What shapes a minibinder interface on a bacterial DUF2442 protein

The target is a bacterial DUF2442 domain-containing protein. The site is built mostly from strands, with adjoining loop and helical residues, and it offers a tyrosine and a histidine alongside several acidic side chains.

Target sequence: MNISPKSVRFDESTMWVTLEDGQILTVPLAQFPALLNATPAQRQDCETSAYGLHWDALDEDISIEGLIVGKPIAKPATHTNASALSAR

Starting minibinder, 67 residues: PNVDAMTPSQVVALARRLVDSGNVDEAVGLLERMKAEGRASDEEFDEAMDFVMRPIKRRLRRLAAAQ

Predicted starting complex, target first:
Amino acid sequence: MNISPKSVRFDESTMWVTLEDGQILTVPLAQFPALLNATPAQRQDCETSAYGLHWDALDEDISIEGLIVGKPIAKPATHTNASALSAR
Amino acid sequence: PNVDAMTPSQVVALARRLVDSGNVDEAVGLLERMKAEGRASDEEFDEAMDFVMRPIKRRLRRLAAAQ
């Protein structure tokens, strides 16, 4: 059973995601540079879906499950860029 | 990864990472397996597929608009 997002709000450093069951997720924008660097209008251009949040103009998708467990979905953890793939 | 130990939401997250890596057939297979095992309704399956395929649909829309 997933809990779908209902709405989002922002301040200068934080995104607040209200879920359909009344939970509010507190999300530091630093985790999502595309949103951190976006204008207020770009941040508000957000589509909710059953599994997450979508900013099509910013090419950003955030899953609610990912926010709850802390694993990014739309950004594979870039362990390294291709040239630094070794050794970490 | 051990898909049988994963929750449906974790399967969807894995499937999305597979799409992002270009492994679309494997991602679709994971979602179809989840539905076949009765872990998702038809509606939940459609919503999961939309989420997982969103980057591909977005890219195709941009290509169509650039013509």

All structures and mutation effects here come from computation, and none has been measured experimentally.

At the start, binder Val12 on helix 1 and Glu47, Ala48 and Phe51 on helix 3 gather around target Tyr51. Binder arginines 16, 54, 58, 61 and 62 face the acidic residues. Each mutant is made from and compared with the current lead, initially this design.

With Arg16Ile/Phe51Leu, computed binding goes down. In the lead, binder Arg16 forms a salt bridge with target Asp61, and binder Phe51 lies against target Tyr51, Gly52, His54 and Ser63. The mutant cannot be placed reliably. Losing either a polar partner for the aspartate or the broad aromatic ring could be responsible.

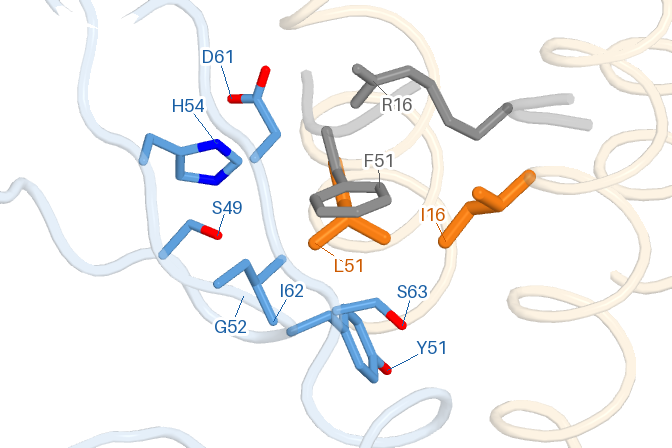
Arg16Ile/Phe51Leu near target Tyr51, His54, Asp61 and Ser63, with old side chains gray, new ones orange and target residues blue. The close-ups each come from a single predicted structure, whose polar contacts are dashed; the text counts only contacts that most of the models share.

Asp20Val/Pro55His underperforms in silico. Binder Asp20 on helix 1 has no stable target contact, and Pro55 on helix 3 only grazes target Asp61. No dependable binding mode emerges for the mutant, and the original contacts do not explain why.

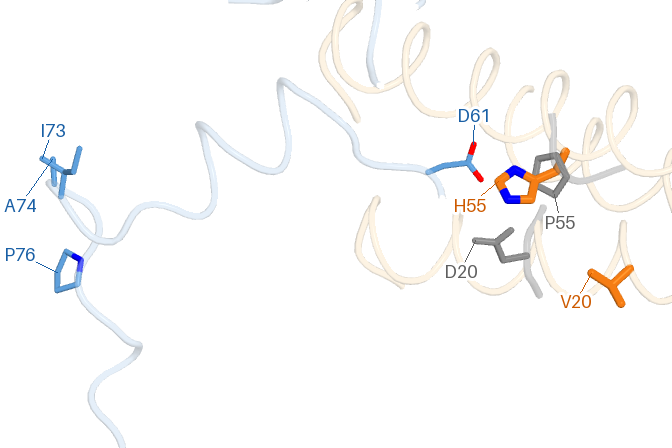
Asp20Val/Pro55His with target Asp61, Ile73, Ala74 and Pro76.

Ser9Pro/Ala13His, both on helix 1, improves the modelled interface. Binder Ser9 rests against target Glu65, whereas the proline meets target Tyr51. Binder Ala13 has no consistent partner, but the histidine hydrogen-bonds to target Ser63 and lies against Glu65 and Gly66. Binder Phe51 also picks up target Ile62. The histidine plausibly fills unused space, though either mutation could supply the gain. This mutant becomes the current lead.

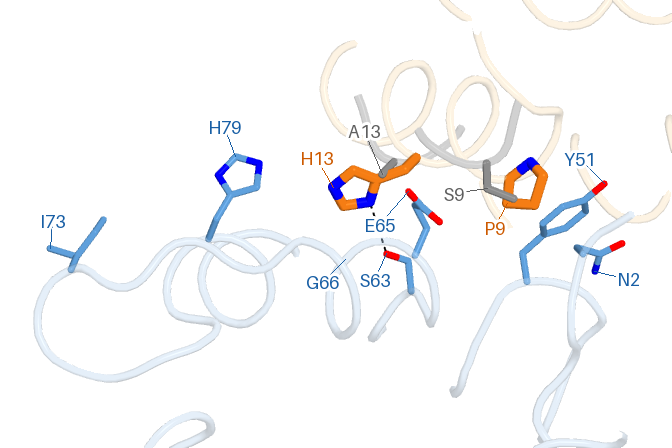
Ser9Pro/Ala13His with target Tyr51, Ser63, Glu65 and Gly66.

For Arg16Gln/Arg54Tyr, computed binding goes up sharply. Binder position 16 exchanges its salt bridge with target Asp61 for a hydrogen bond to that residue's backbone. On helix 3, position 54 gives up salt bridges to target Glu47 and Asp56, and the tyrosine instead hydrogen-bonds to that glutamate while staying against target His54. A rigid ring may suit the histidine better than a flexible arginine does, although the two mutations are not separated. Even on an acidic surface, then, neutral hydrogen bonders can beat arginines in the model. Both are carried forward.

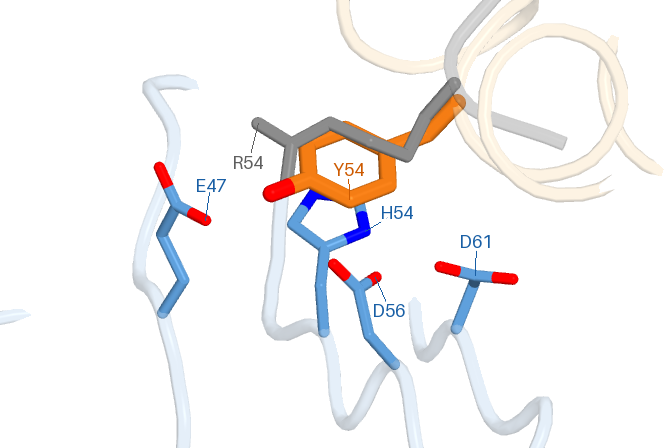
Arg54Tyr with target Glu47, His54, Asp56 and Asp61.

The modelled interface deteriorates badly with Phe51Trp/Tyr54Ser. The tryptophan keeps the phenylalanine's partners and adds target Leu53 and Asp61, but the serine loses the hydrogen bond to target Glu47 and hardly reaches His54. Binder Pro9 also leaves target Tyr51, and binder Arg62 loses the salt bridge it makes with target Asp59 in the lead. Removing the tyrosine may be the main cost, or the bulkier tryptophan may shift the binder.

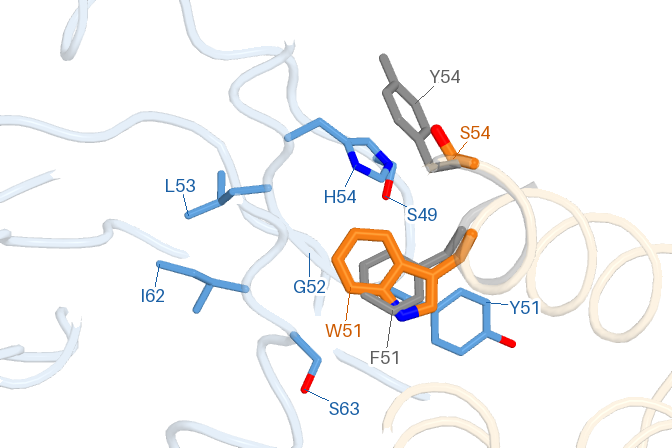
Phe51Trp/Tyr54Ser with target Tyr51, Leu53, His54, Ile62 and Ser63.

Pro9Val/Val12Tyr underperforms in silico by a wide margin. In the current lead, binder Pro9 touches target Asn2 and Tyr51, and binder Val12 sits against the same tyrosine. The mutant has no trustworthy placement. A large ring at position 12 might crowd the target tyrosine, and replacing the proline might alter the start of helix 1.

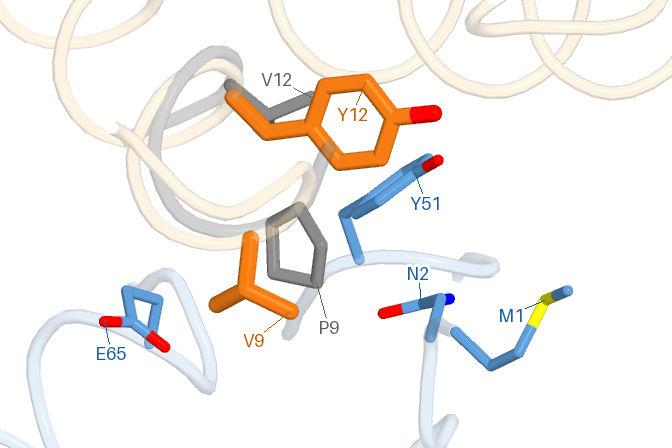
Pro9Val/Val12Tyr laid onto the earlier design's pose, with target Met1, Asn2, Tyr51 and Glu65.

Glu44Leu/Arg58Met, both on helix 3, sends computed binding steeply down. Binder Glu44 only brushes target Tyr51, whereas binder Arg58 forms salt bridges with target Asp56, Asp59 and Asp61. The mutant's position on the target is uncertain. Methionine keeps much of arginine's length but has no charge, so leaving the aspartate cluster without this partner is the likelier cause.

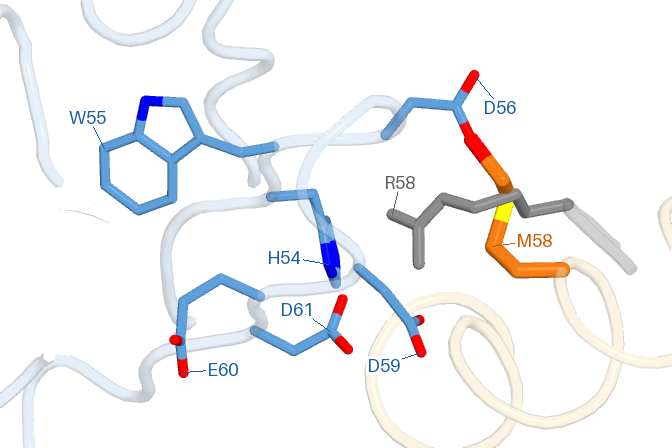
Arg58Met with target His54, Asp56, Asp59 and Asp61.

With Gln10Asn/Arg58Met, the modelled interface again deteriorates severely. Binder Gln10 on helix 1 lies against target Glu65 in the lead, and the mutant yields no convincing complex. Two large losses now share Arg58Met, which strengthens the case for a positive charge there, although that mutation never appears alone.

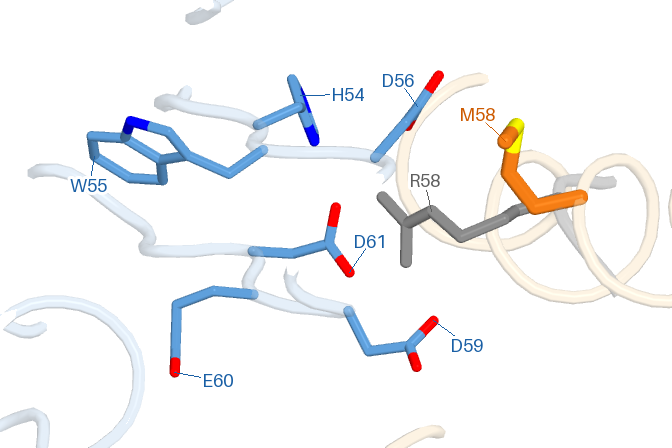
Arg58Met laid onto the earlier design's pose, with target Asp56, Asp59, Glu60 and Asp61.

Glu44Arg/Arg62Asp heavily underperforms in silico. Binder Glu44 is marginal to the interface, but Arg62, late in helix 3, hydrogen-bonds to the backbone of target Asp56 and pairs with Asp59. The mutant cannot be positioned with confidence. An aspartate facing these acidic residues would probably be repelled.

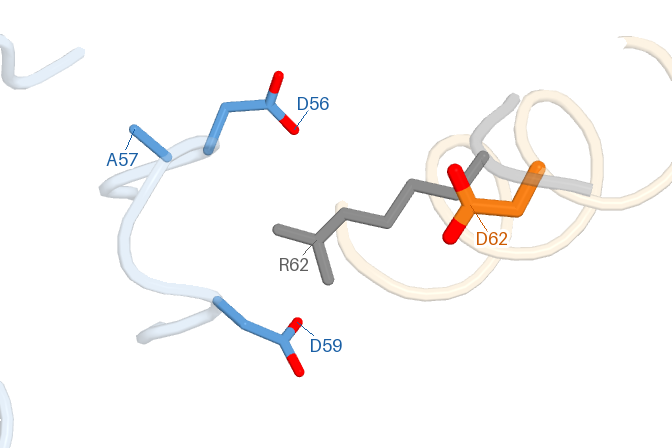
Arg62Asp with target Asp56, Ala57 and Asp59.

Computed binding goes down a long way with Gln10Lys/Glu47Phe. The lysine loses the glutamine's contact with target Glu65, despite its complementary charge. The phenylalanine touches target Ala50 and Tyr51, just as binder Glu47 does, so the extra hydrophobic bulk finds no new partner. The lost helix 1 contact or a poor fit of the ring against this loop could each contribute.

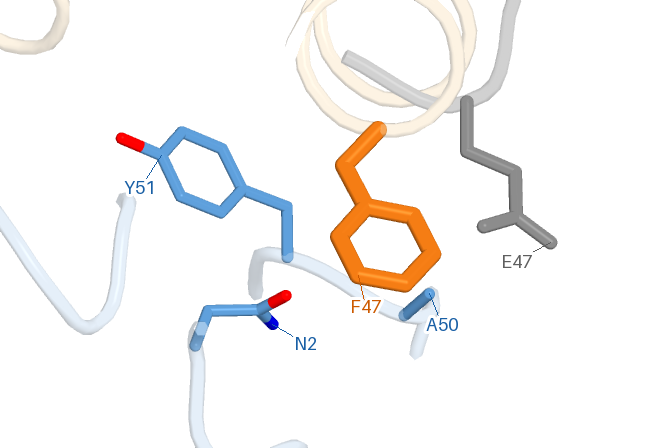
Binder Glu47Phe with target Asn2, Ala50 and Tyr51.

Ala48Tyr/Tyr54Thr makes the modelled interface deteriorate greatly. In the lead, the small binder Ala48 sits against target Tyr51, and binder Tyr54 engages target Glu47 and His54. No reliable arrangement is found for the mutant. Tyrosine may be too large for position 48, and threonine, like serine, is probably too short to do the job at position 54.

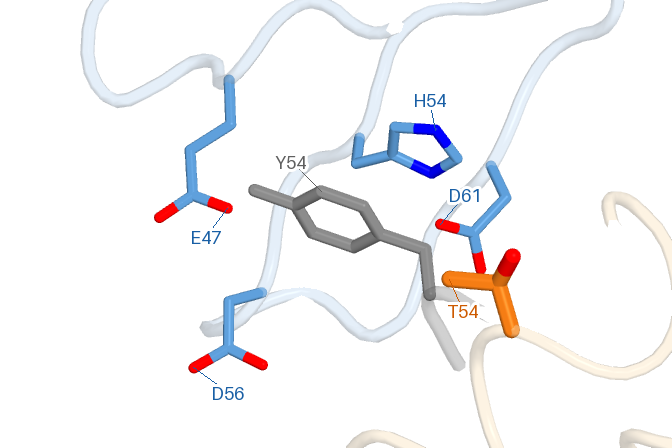
Tyr54Thr with target Glu47, His54, Asp56 and Asp61.

Pro8Val/Glu47Asp outperforms the current lead in silico. Binder Pro8 on helix 1 only skims target Tyr51, while the valine settles against it. Binder Asp47 keeps the glutamate's contacts with target Ala50 and Tyr51 using a shorter side chain of the same charge. A snugger fit around the tyrosine is a reasonable explanation, though the credit cannot be divided. Both mutations join the lead.

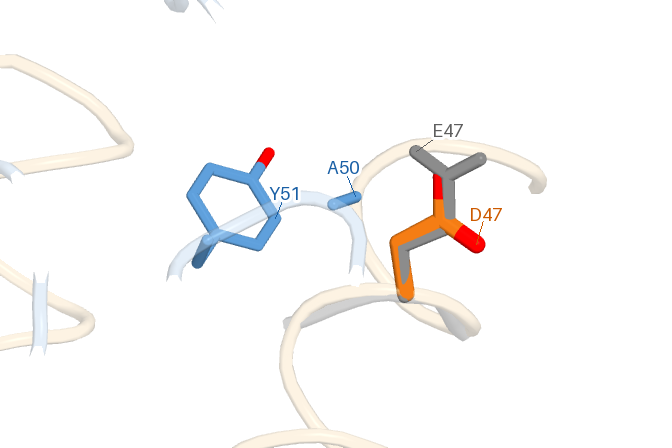
Binder Glu47Asp with target Ala50 and Tyr51.

Ala36Ser/Pro55Val leaves computed binding about level, so the lead stays. Binder position 36, on helix 2, has no lasting target contact either way, while Val55 makes fuller contact with target Asp61 than the proline does. Binder His13 and Gln16 reach target Ile73, and the histidine hydrogen-bonds to the backbone of target Lys71. However, binder Arg58 loses its packing against target Asp56 and its salt bridge to Asp59, and binder Arg62 loses its backbone hydrogen bond. The gains and losses seem to cancel.

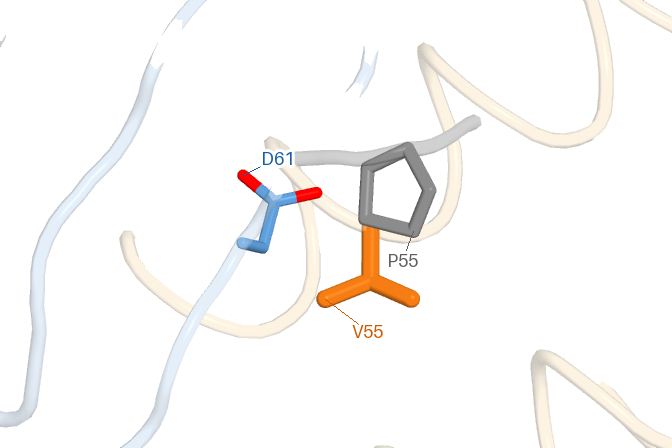
Pro55Val with target Asp61, the old binder laid onto the new pose.

Ser21Ala/Pro55Val performs much like the lead in silico and is not kept. Binder position 21 on helix 1 has no regular partner before or after. Val55 again meets target Asp61, and the same arginine contacts disappear. This time binder Lys57 gains a salt bridge to target Asp56, binder Arg61 hydrogen-bonds to that residue's backbone, and binder Arg58 leans on target Asp61. Valine at position 55 appears to redistribute contacts without a net benefit.

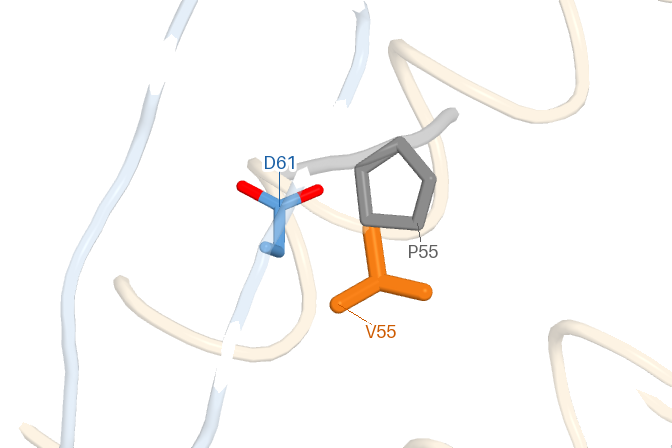
Pro55Val beside target Asp61, with the old binder superimposed on the new pose.

The modelled interface is essentially unchanged by Asp20Asn/Asp50Glu, and the lead stands. Binder position 20 still has no stable contact, and position 50 on helix 3 only grazes target Ser49 with either acidic side chain.

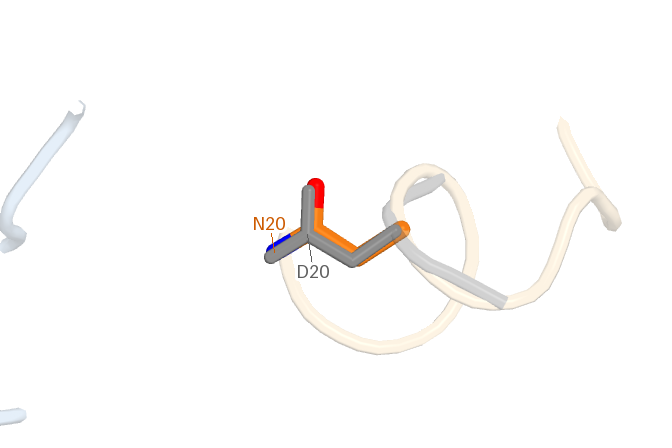
Asp20Asn, with no target residue close enough to be drawn.

With Asp20Asn/Ala36Ser, computed binding holds roughly steady, and neither mutation is kept. Neither binder position engages the target consistently before or after, which fits the lack of effect.

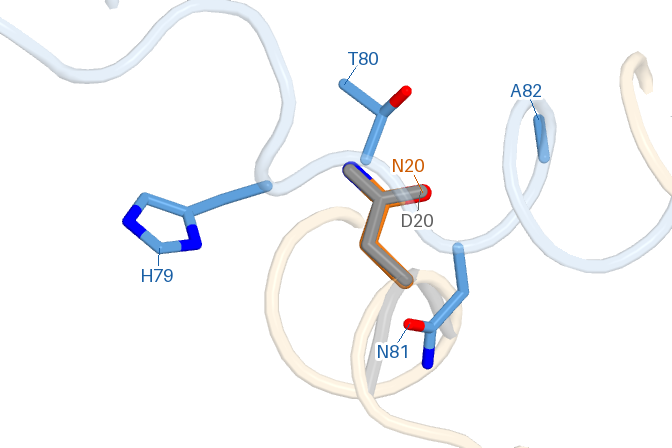
Asp20Asn with target His79, Thr80, Asn81 and Ala82, the old binder laid onto the new pose.

The best design overall is Pro8Val/Ser9Pro/Ala13His/Arg16Gln/Glu47Asp/Arg54Tyr. It far outperforms the starting design in silico, and its interface is predicted with confidence.

Final sequence: PNVDAMTVPQVVHLAQRLVDSGNVDEAVGLLERMKAEGRASDEEFDDAMDFVMYPIKRRLRRLAAAQ

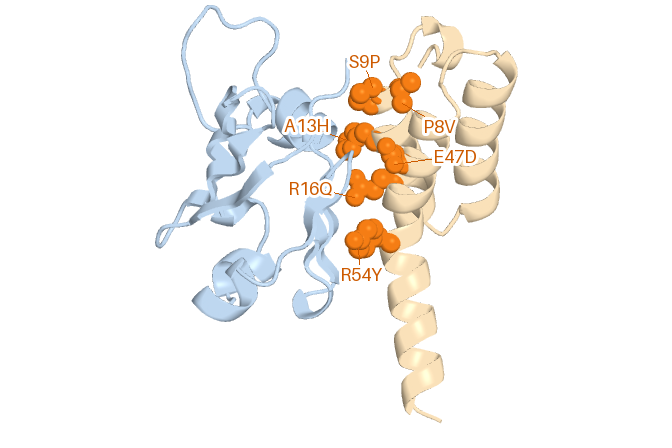
The whole final complex, with the target pale blue, the binder pale orange and side chains that differ from the start as orange spheres.

For this target, the predictions favor compact binder side chains around target Tyr51: Val8, Val12 and Asp47, with alanine retained at 48. They favor aromatic rings over the strands, with binder Phe51 spread across the center and binder Tyr54 resting on target His54 while hydrogen-bonding to target Glu47. On helix 1, they favor Pro9 and Gln10 against target Glu65, plus the hydrogen bonders His13 and Gln16 for target Ser63 and the Asp61 backbone. Opposite target Asp56, Asp59 and Asp61, they favor positive charge from binder Arg58, Arg61 and Arg62.

Because the mutations come in pairs, single-position rules remain inferences. With that caveat, the predictions argue against neutralizing binder position 58, making 62 acidic, shortening 54, replacing Phe51 with leucine or tryptophan, or putting bulky rings at 12, 47 or 48 beside the target tyrosine.